# Side-chain changes in a nanobody against an Aspergillus ABM domain-containing protein

The target, an ABM domain-containing protein from Aspergillus, has the sequence: MSSDAIYNIVKLVPKPGKYDEVVEAFAALAKHIETHEPKTQIYFAIRPEGTDELIIVEKYTDAANLKEHALTQEFKNFSRRLAPCLAQPPEMKRSKFLTGFDGRSKI

The starting binder, a nanobody, has the sequence: QVQLVESGGGLVQAGGSLRLSCAASGFTSNFNTMGWYRQAPGKQRELVAAIARNGNTKYGDSVKGRFTISRGNAKNTVYLQMNSLSVEDTAVYYCARSYFIFSDYFDDDFIDYWGQGTQVTVSS

Predicted complex (target, then binder):
């Protein structure tokens, strides 16, 4: 377990009628990352039950990986597409691993 | 049709004040950090001031206490109040807008739109 790993938790609140567009925009970015950014370990969105919100969970190898990701044209395009769809600014908590596990050993 | 338009530059005597304005138009969101950068002849472009959507600010070391950045009512105009000007403040001043909406990061690598610049000249 690298002590340099960076976790981000991001809350997005879409405008009424924009939920599916936000999900689609995220899905396209996540597919790109899965294919082309192998240092990014975790990148998924979940929906808190009873809400029209998204929670994004991200894990980067280190701060340099995070910055490289943020500078990609694909992330820039995502940010521009996302901004008009949101009812409020994203809330982001950059975090370090505290305890538990985030993957299982393959058997 | 997106643009950043600076105004308020000009000639001023040392010790004087100027107020720069930057109008942002054609953008579909106001969540972005905006700011002012400057470039003097023979020097690299440097951060002067930045302001995030939530009002948090950052200043370059050489202007702290003398310059104040603020944002207008609809958050699509930013202002730079420059007090106690000296000849070292002579530069072209550029309005800038970041594409980054997820935090109050003030990293100039995230700037995606620049204004054309306005000249500030401080005479002794």
């Amino acid at each position: 377990m690298s002590s340099d790993a960076i976790y981000n938790i991001v809350k997005l609140v879409p405008k009424p009628g924009k939920y599916d567009e936000v999900v689609e925009a995220f899905a396209a970015l996540a597919k790109h990352i899965e294919t082309h950014e192998p240092k990014t370990q975790i990148y998924f969105a979940i929906r808190p039950e009873g809400t029209d919100e998204l929670i994004i969970v991200e894990k980067y190898t280190d701060a340099a990986n995070l910055k490289e990701h943020a500078l990609t044209q694909e992330f820039k395009n995502f940010s521009r597409r996302l901004a008009p769809c949101l009812a409020q600014p994203p809330e982001m908590k950059r975090s370090k691993f505290l305890t538990g596990f985030d993957g299982r050993s393959k058997i | 049709q997106v643009q950043l338009v600076e105004s308020g530059g000009g000639l001023v005597q040392a010790g004087g004040s100027l107020r720069l304005s930057c109008a942002a138009s054609g953008f579909t969101s106001n969540f972005n950090t905006m700011g002012w950068y400057r470039q003097a002849p023979g020097k690299q472009r440097e951060l002067v001031a930045a302001i995030a959507r939530n009002g948090n600010t950052k200043y370059g070391d050489s202007v702290k206490g003398r310059f104040t950045i603020s944002r207008g009512n609809a958050k699509n105009t930013v202002y730079l109040q420059m007090n106690s000007l000296s000849v070292e403040d002579t530069a072209v001043y550029y309005c800038a807008r970041s594409y980054f909406i997820f935090s109050d990061y003030f990293d100039d690598d995230f700037i995606d739109y620049w204004g054309q610049g306005t000249q500030v000249t401080v005479s002794s």

The site combines a helical surface, including target K67, A70, L71 and much of F75 to A83, with the loop from L86 to P90. Initially, the binder's CDR3 loop lays hydrophobic side chains against the helices and forms salt bridges with target K67 and R80, while CDR1 meets the target loop. Residues are numbered sequentially along each chain, without an antibody numbering scheme.

All structures and binding effects are computed, not measured, and may be mistaken. Each mutant is built on the best design so far and compared with it.

## S29G + D112Y

Binder S29 rests on target A83, and binder D112 forms a salt bridge with target R80. Following S29G + D112Y, the complex shows impaired predicted binding, and neither change is kept. The mutant cannot be placed reliably on the target. Loss of the charge pair is a plausible cause, although glycine may also loosen CDR1.

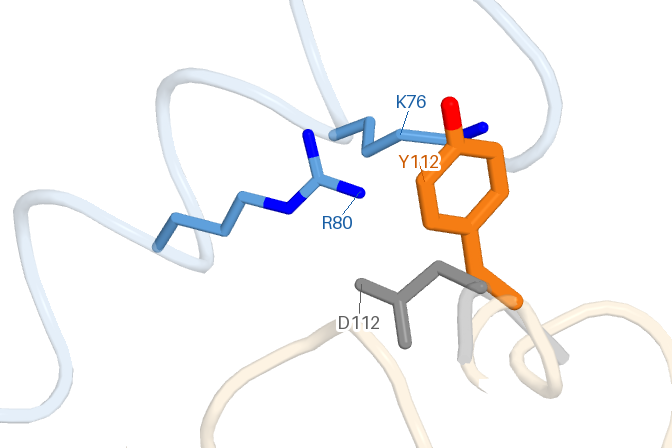
D112Y, overlaid on the earlier pose near target K76 and R80, with the old side chain gray, the new one orange and target residues blue. These views use one predicted model apiece and draw its polar contacts as dashes; some don't hold up in repeat predictions, and the text doesn't count them.

## T28P

Binder T28 only grazes target P84. As the T28P variant, the binder is predicted to bind much as before, so the starting design stays. Proline remains equally peripheral, which may explain the indifference. Elsewhere, binder R53 reaches target P89, and binder F102 trades target F78 and L82 for M92.

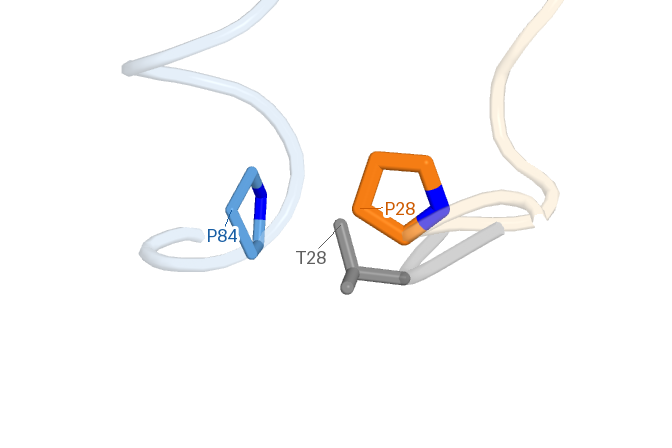
T28P beside target P84.

## F31W + D107E

Binder F31 lies against target L86, Q88 and P89, while binder D107 pairs with target K67. With F31W + D107E in place, predicted binding falls, and the pair is dropped. No dependable pose emerges. Both changes preserve chemical character but add size, so either might disturb a close fit.

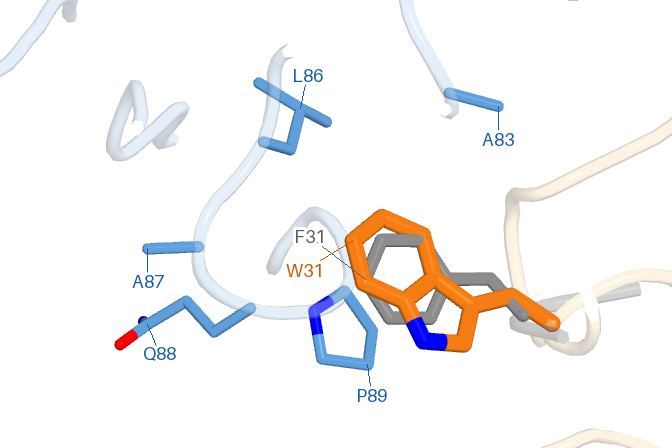
F31W among target A83, L86, A87, Q88 and P89.

## I101M + Y105D

Binder I101 contacts target A83 and P90, whereas binder Y105 has no stable partner. There is reason to expect that I101M + Y105D makes binding neither stronger nor weaker, and it is not retained. The longer methionine also reaches target S79 and L82, and the aspartate stays unengaged. Additional contacts evidently need not improve the prediction.

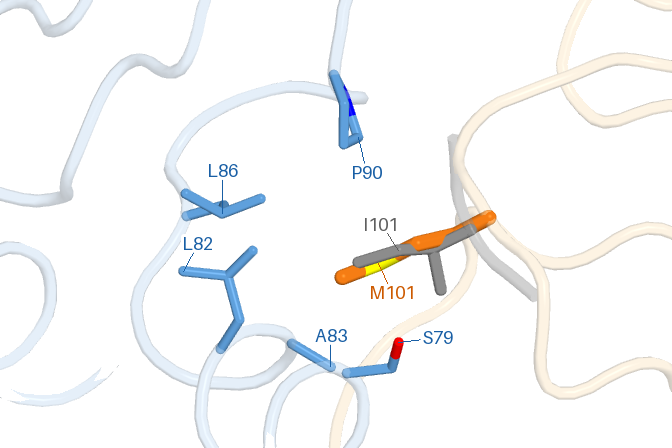
I101M with target S79, L82, A83, L86 and P90.

## N54R + F100N

Binder N54, in CDR2, makes no lasting contact, and binder F100 leans on target F75. N54R + F100N makes predicted binding stronger, and both changes are carried forward. Binder R54 and R53 now hydrogen-bond to the backbone of target P90. Binder N100 still meets target F75, while the backbones of its neighbours Y99 and I101 gain hydrogen bonds to target S79. These bonds probably help, but neither change can be credited separately.

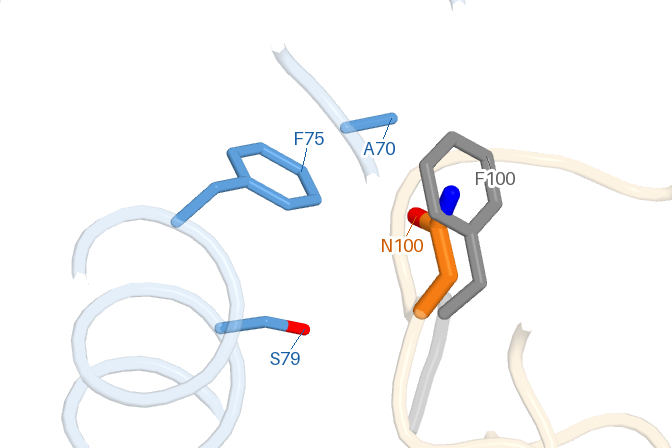
F100N with target A70, F75 and S79.

## Y99E + D112V

Binder Y99 touches target F75 and K76 and hydrogen-bonds to A70 and S79; binder D112 pairs with target R80. Following Y99E + D112V, the modelled complex shows impaired binding, and the mutant is discarded. Valine makes no steady contact, and glutamate takes over the bridge to target R80. The tyrosine's side-chain contacts and the bridges to target K67 disappear, which likely outweighs that compensation.

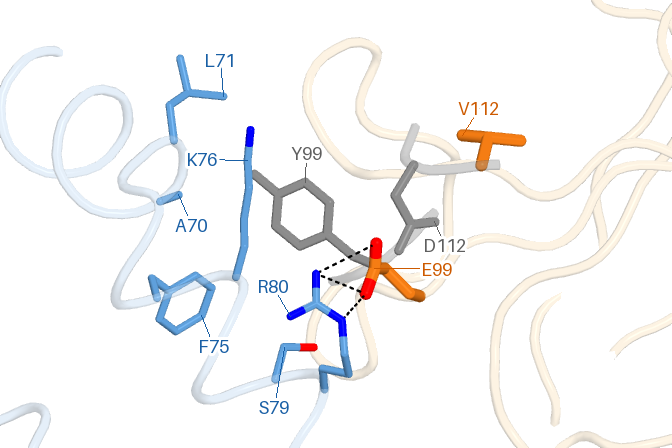
Y99E + D112V with target A70, L71, F75, K76, S79 and R80.

## S29R + I101V

Binder S29 touches target A83, and binder I101 sits against target L82, A83 and P90. With both replaced, the binder is predicted to bind far more loosely, so neither change survives. Arginine bonds to the backbone of target A87 but approaches the similarly charged K15. Valine keeps only the backbone hydrogen bond to target S79. Repulsion and lost hydrophobic packing could both contribute.

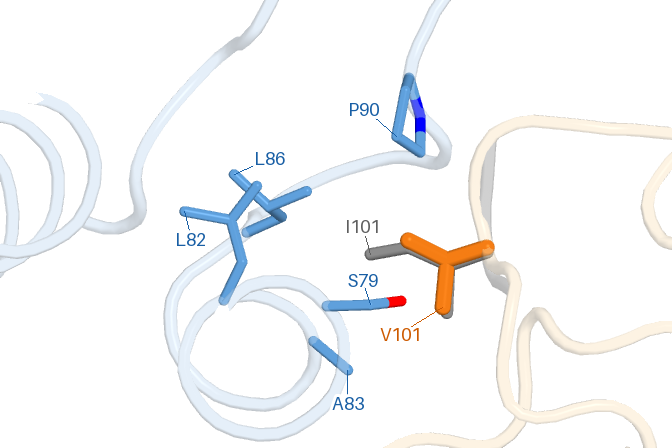
I101V with target S79, L82, A83, L86 and P90.

## D108P

Binder D108 has no persistent contact with the target. With D108P in place, predicted binding rises, and this becomes the best design so far. Proline is likewise unengaged, but binder Y105 now meets target A70 and binder F110 meets target K67. Other contacts lapse, including the salt bridge from binder D109. Because proline restricts the backbone, it may favor a useful CDR3 conformation.

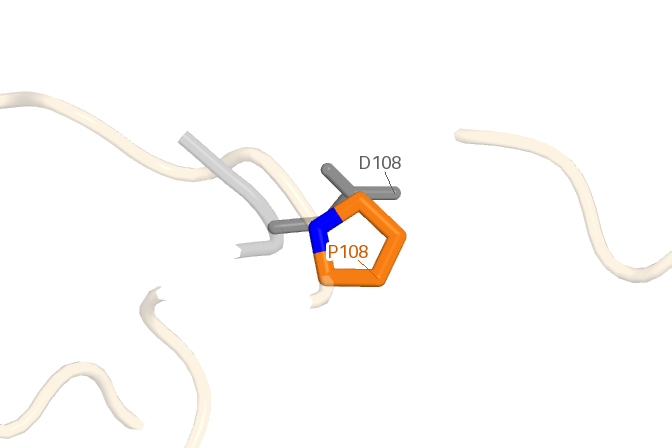
D108P, with no target residue near enough to draw.

## Y99H

Binder Y99 lies on target K76 and hydrogen-bonds to S79 and the A70 backbone. There is reason to expect that Y99H makes binding weaker, so tyrosine stays. Histidine preserves the packing on target K76 but loses the hydrogen bonds. The shorter ring, lacking a hydroxyl, probably cannot span the distance to target A70.

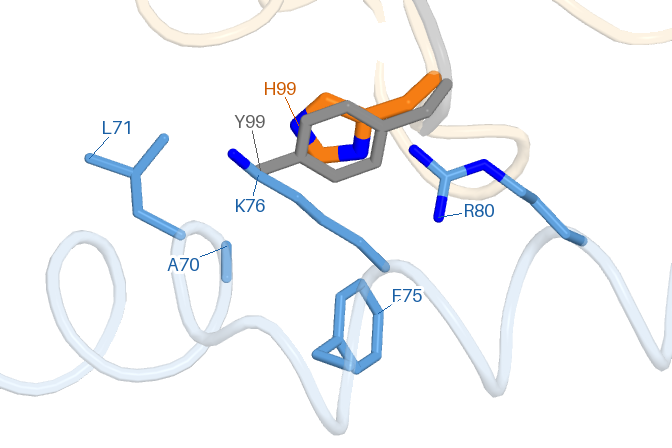
Y99H with target A70, L71, F75, K76 and R80.

## A52S + R53S

Binder A52 lacks a steady partner, and binder R53 rests on target P89. A52S + R53S makes predicted binding essentially no different and is set aside. Binder S52 remains unengaged and S53 merely brushes target P89, suggesting that the arginine's packing contributes little here.

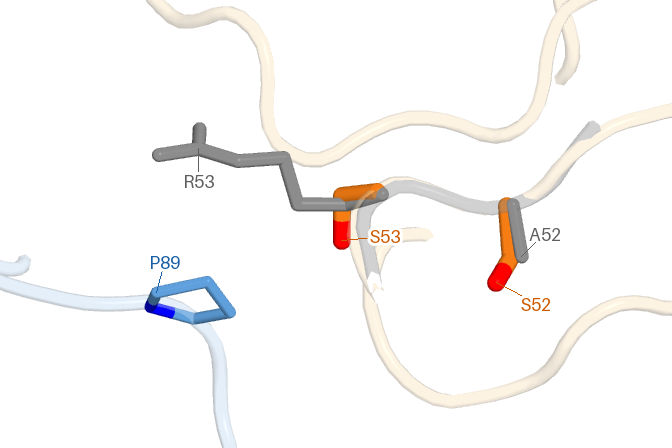
A52S + R53S near target P89.

## F110E

Binder F110 covers target K67, A70 and L71. Following F110E, the complex shows about the same computed binding, and phenylalanine is retained. Glutamate scarcely reaches target A70 and L71, but binder D109 regains its bridge to target K67 and settles against L71, possibly offsetting the lost ring.

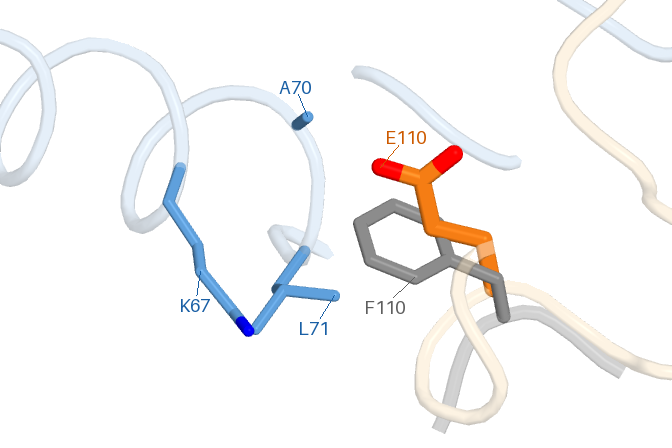
F110E with target K67, A70 and L71.

## T28P + I111V

Binder T28 skims target P84, while binder I111 has no stable target contact. With T28P + I111V, the binder is expected to hold the target more loosely, and the pair is rejected. Proline now packs against target P84, and valine remains unengaged. The contacts do not explain the decline. The earlier neutrality of T28P points toward I111V, although the surrounding design has since changed.

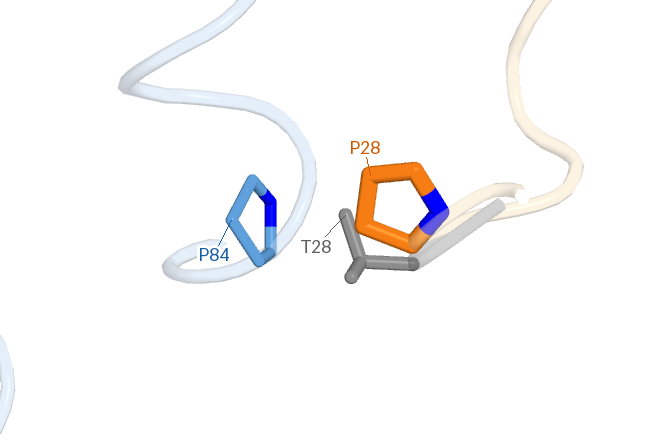
T28P next to target P84.

## F102Y + D107W

Binder F102 nestles among target V10, F75, F78, S79 and P90, and binder D107 pairs with target K67. With F102Y + D107W in place, predicted binding falls sharply, and both are dropped. Tyrosine keeps most of the ring's contacts but brings a hydroxyl into a largely nonpolar pocket. Tryptophan touches target K67 without balancing its charge. Either effect could be costly.

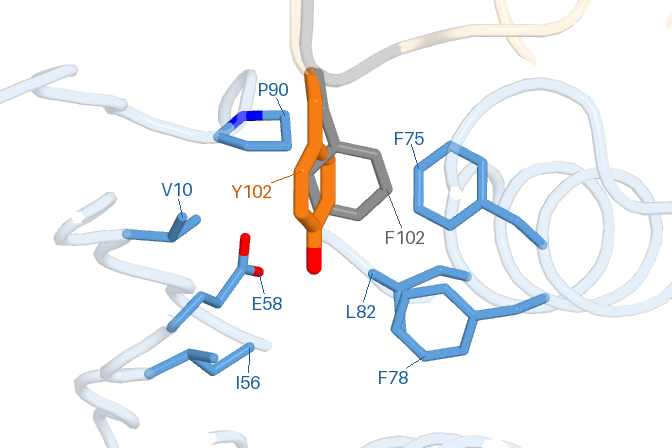
F102Y among target V10, I56, E58, F75, F78, L82 and P90.

## I101H + D112W

Binder I101 contacts target L82, A83 and P90 and bonds to S79, while binder D112 bridges to target R80. There is reason to expect that I101H + D112W makes binding much weaker, and it goes no further. The pose is uncertain, but placing a polar ring on a hydrophobic patch and removing the arginine's acidic partner are both plausible liabilities.

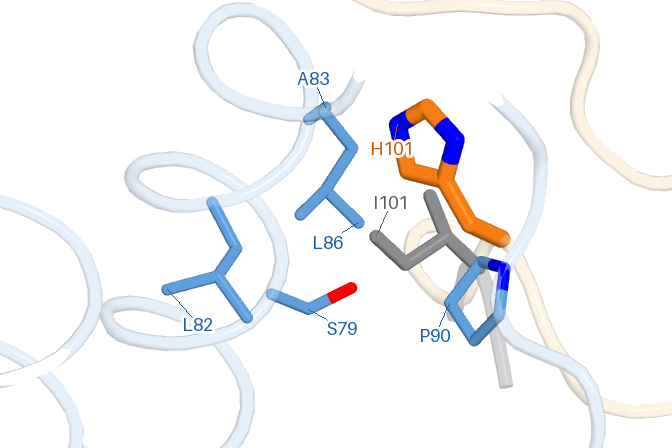
I101H, overlaid on the earlier pose, with target S79, L82, A83, L86 and P90.

## F31Y

Binder F31 lies along target L86, Q88 and P89. F31Y makes modelled binding little different, so it is not adopted. Tyrosine preserves the packing and adds hydrogen bonds to the backbone of target L86, A87 and Q88. These may only repay the cost of removing water from the polar groups.

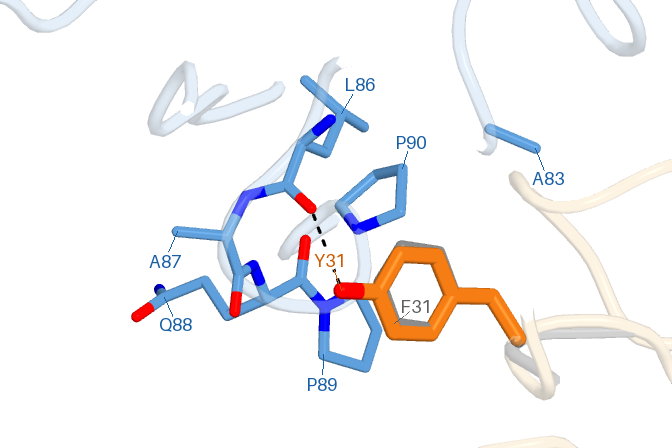
F31Y with target A83, L86, A87, Q88, P89 and P90.

## N32Y + D104S

Neither N32 nor D104 of the binder engages the target steadily. Following N32Y + D104S, the complex shows improved predicted binding, and both changes are kept. Tyrosine only brushes target A83, and serine finds no partner. Binder R53 and R54 gain hydrogen bonds to the backbone of target P90 and M92, respectively, although binder R97 nears the like-charged target R80 and binder S29 leaves target A83. The benefit seems indirect and cannot be assigned to either change.

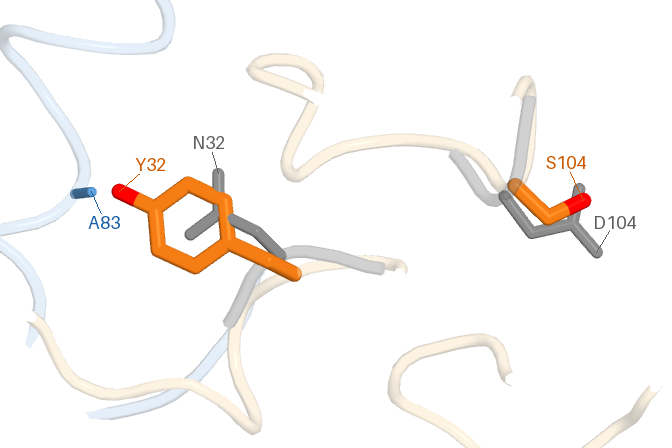
N32Y + D104S with target A83.

## S103T

Binder S103 makes glancing contact with target M92. As the S103T variant, the binder is predicted to bind about as before, and serine stays. Threonine, with its extra methyl group, packs against target M92, apparently too small an addition to matter.

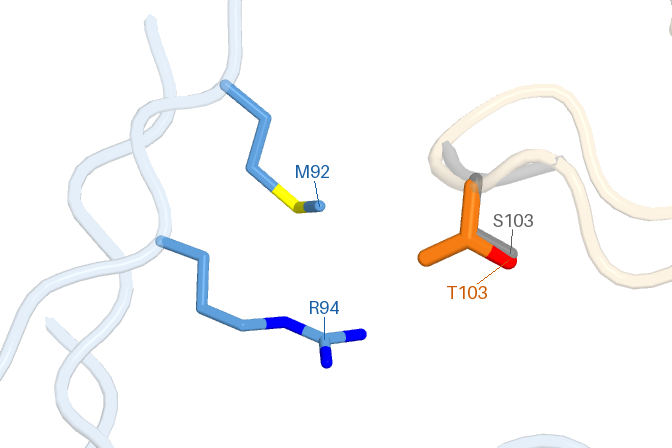
S103T with target M92 and R94.

## What the predictions favor

The best design overall carries N32Y + N54R + F100N + D104S + D108P. It is predicted to bind far better than the starting nanobody, and its interface is modelled with confidence.

Its sequence is: QVQLVESGGGLVQAGGSLRLSCAASGFTSNFYTMGWYRQAPGKQRELVAAIARRGNTKYGDSVKGRFTISRGNAKNTVYLQMNSLSVEDTAVYYCARSYNIFSSYFDPDFIDYWGQGTQVTVSS

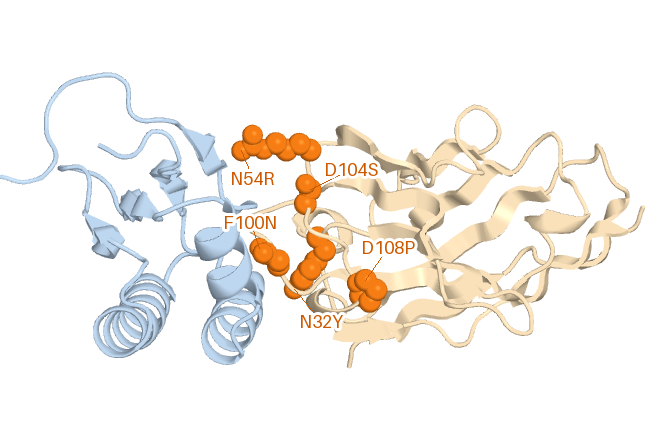
The final complex, with the target pale blue, the binder pale orange and side chains that differ from the start as orange spheres.

The predictions favor a hydrophobic centre. Binder F102 occupies the pocket formed by target V10, L12, F75, F78, S79 and P90. Binder position 101 appears to need a sizeable nonpolar side chain, isoleucine or methionine, against target A83 and P90. Phenylalanine or tyrosine at binder position 31 covers the target loop, and tyrosine at binder position 99 combines packing on target K76 with a hydrogen bond to the A70 backbone.

Around this centre, the favored design pairs binder D107 and D112 with target K67 and R80. Arginine at binder position 54 reaches the target backbone and is favored together with asparagine at 100. Binder P108, and Y32 together with S104, appear to help indirectly, while binder positions 53, 103 and 110 tolerate the substitutions tried.

The predictions argue against replacing binder Y99, shortening I101 or making it polar, adding a hydroxyl to F102, removing the acids at 107 and 112, or placing positive charge near target K15. Only the first of these cautions is supported by an isolated change; the others are inferred from paired changes.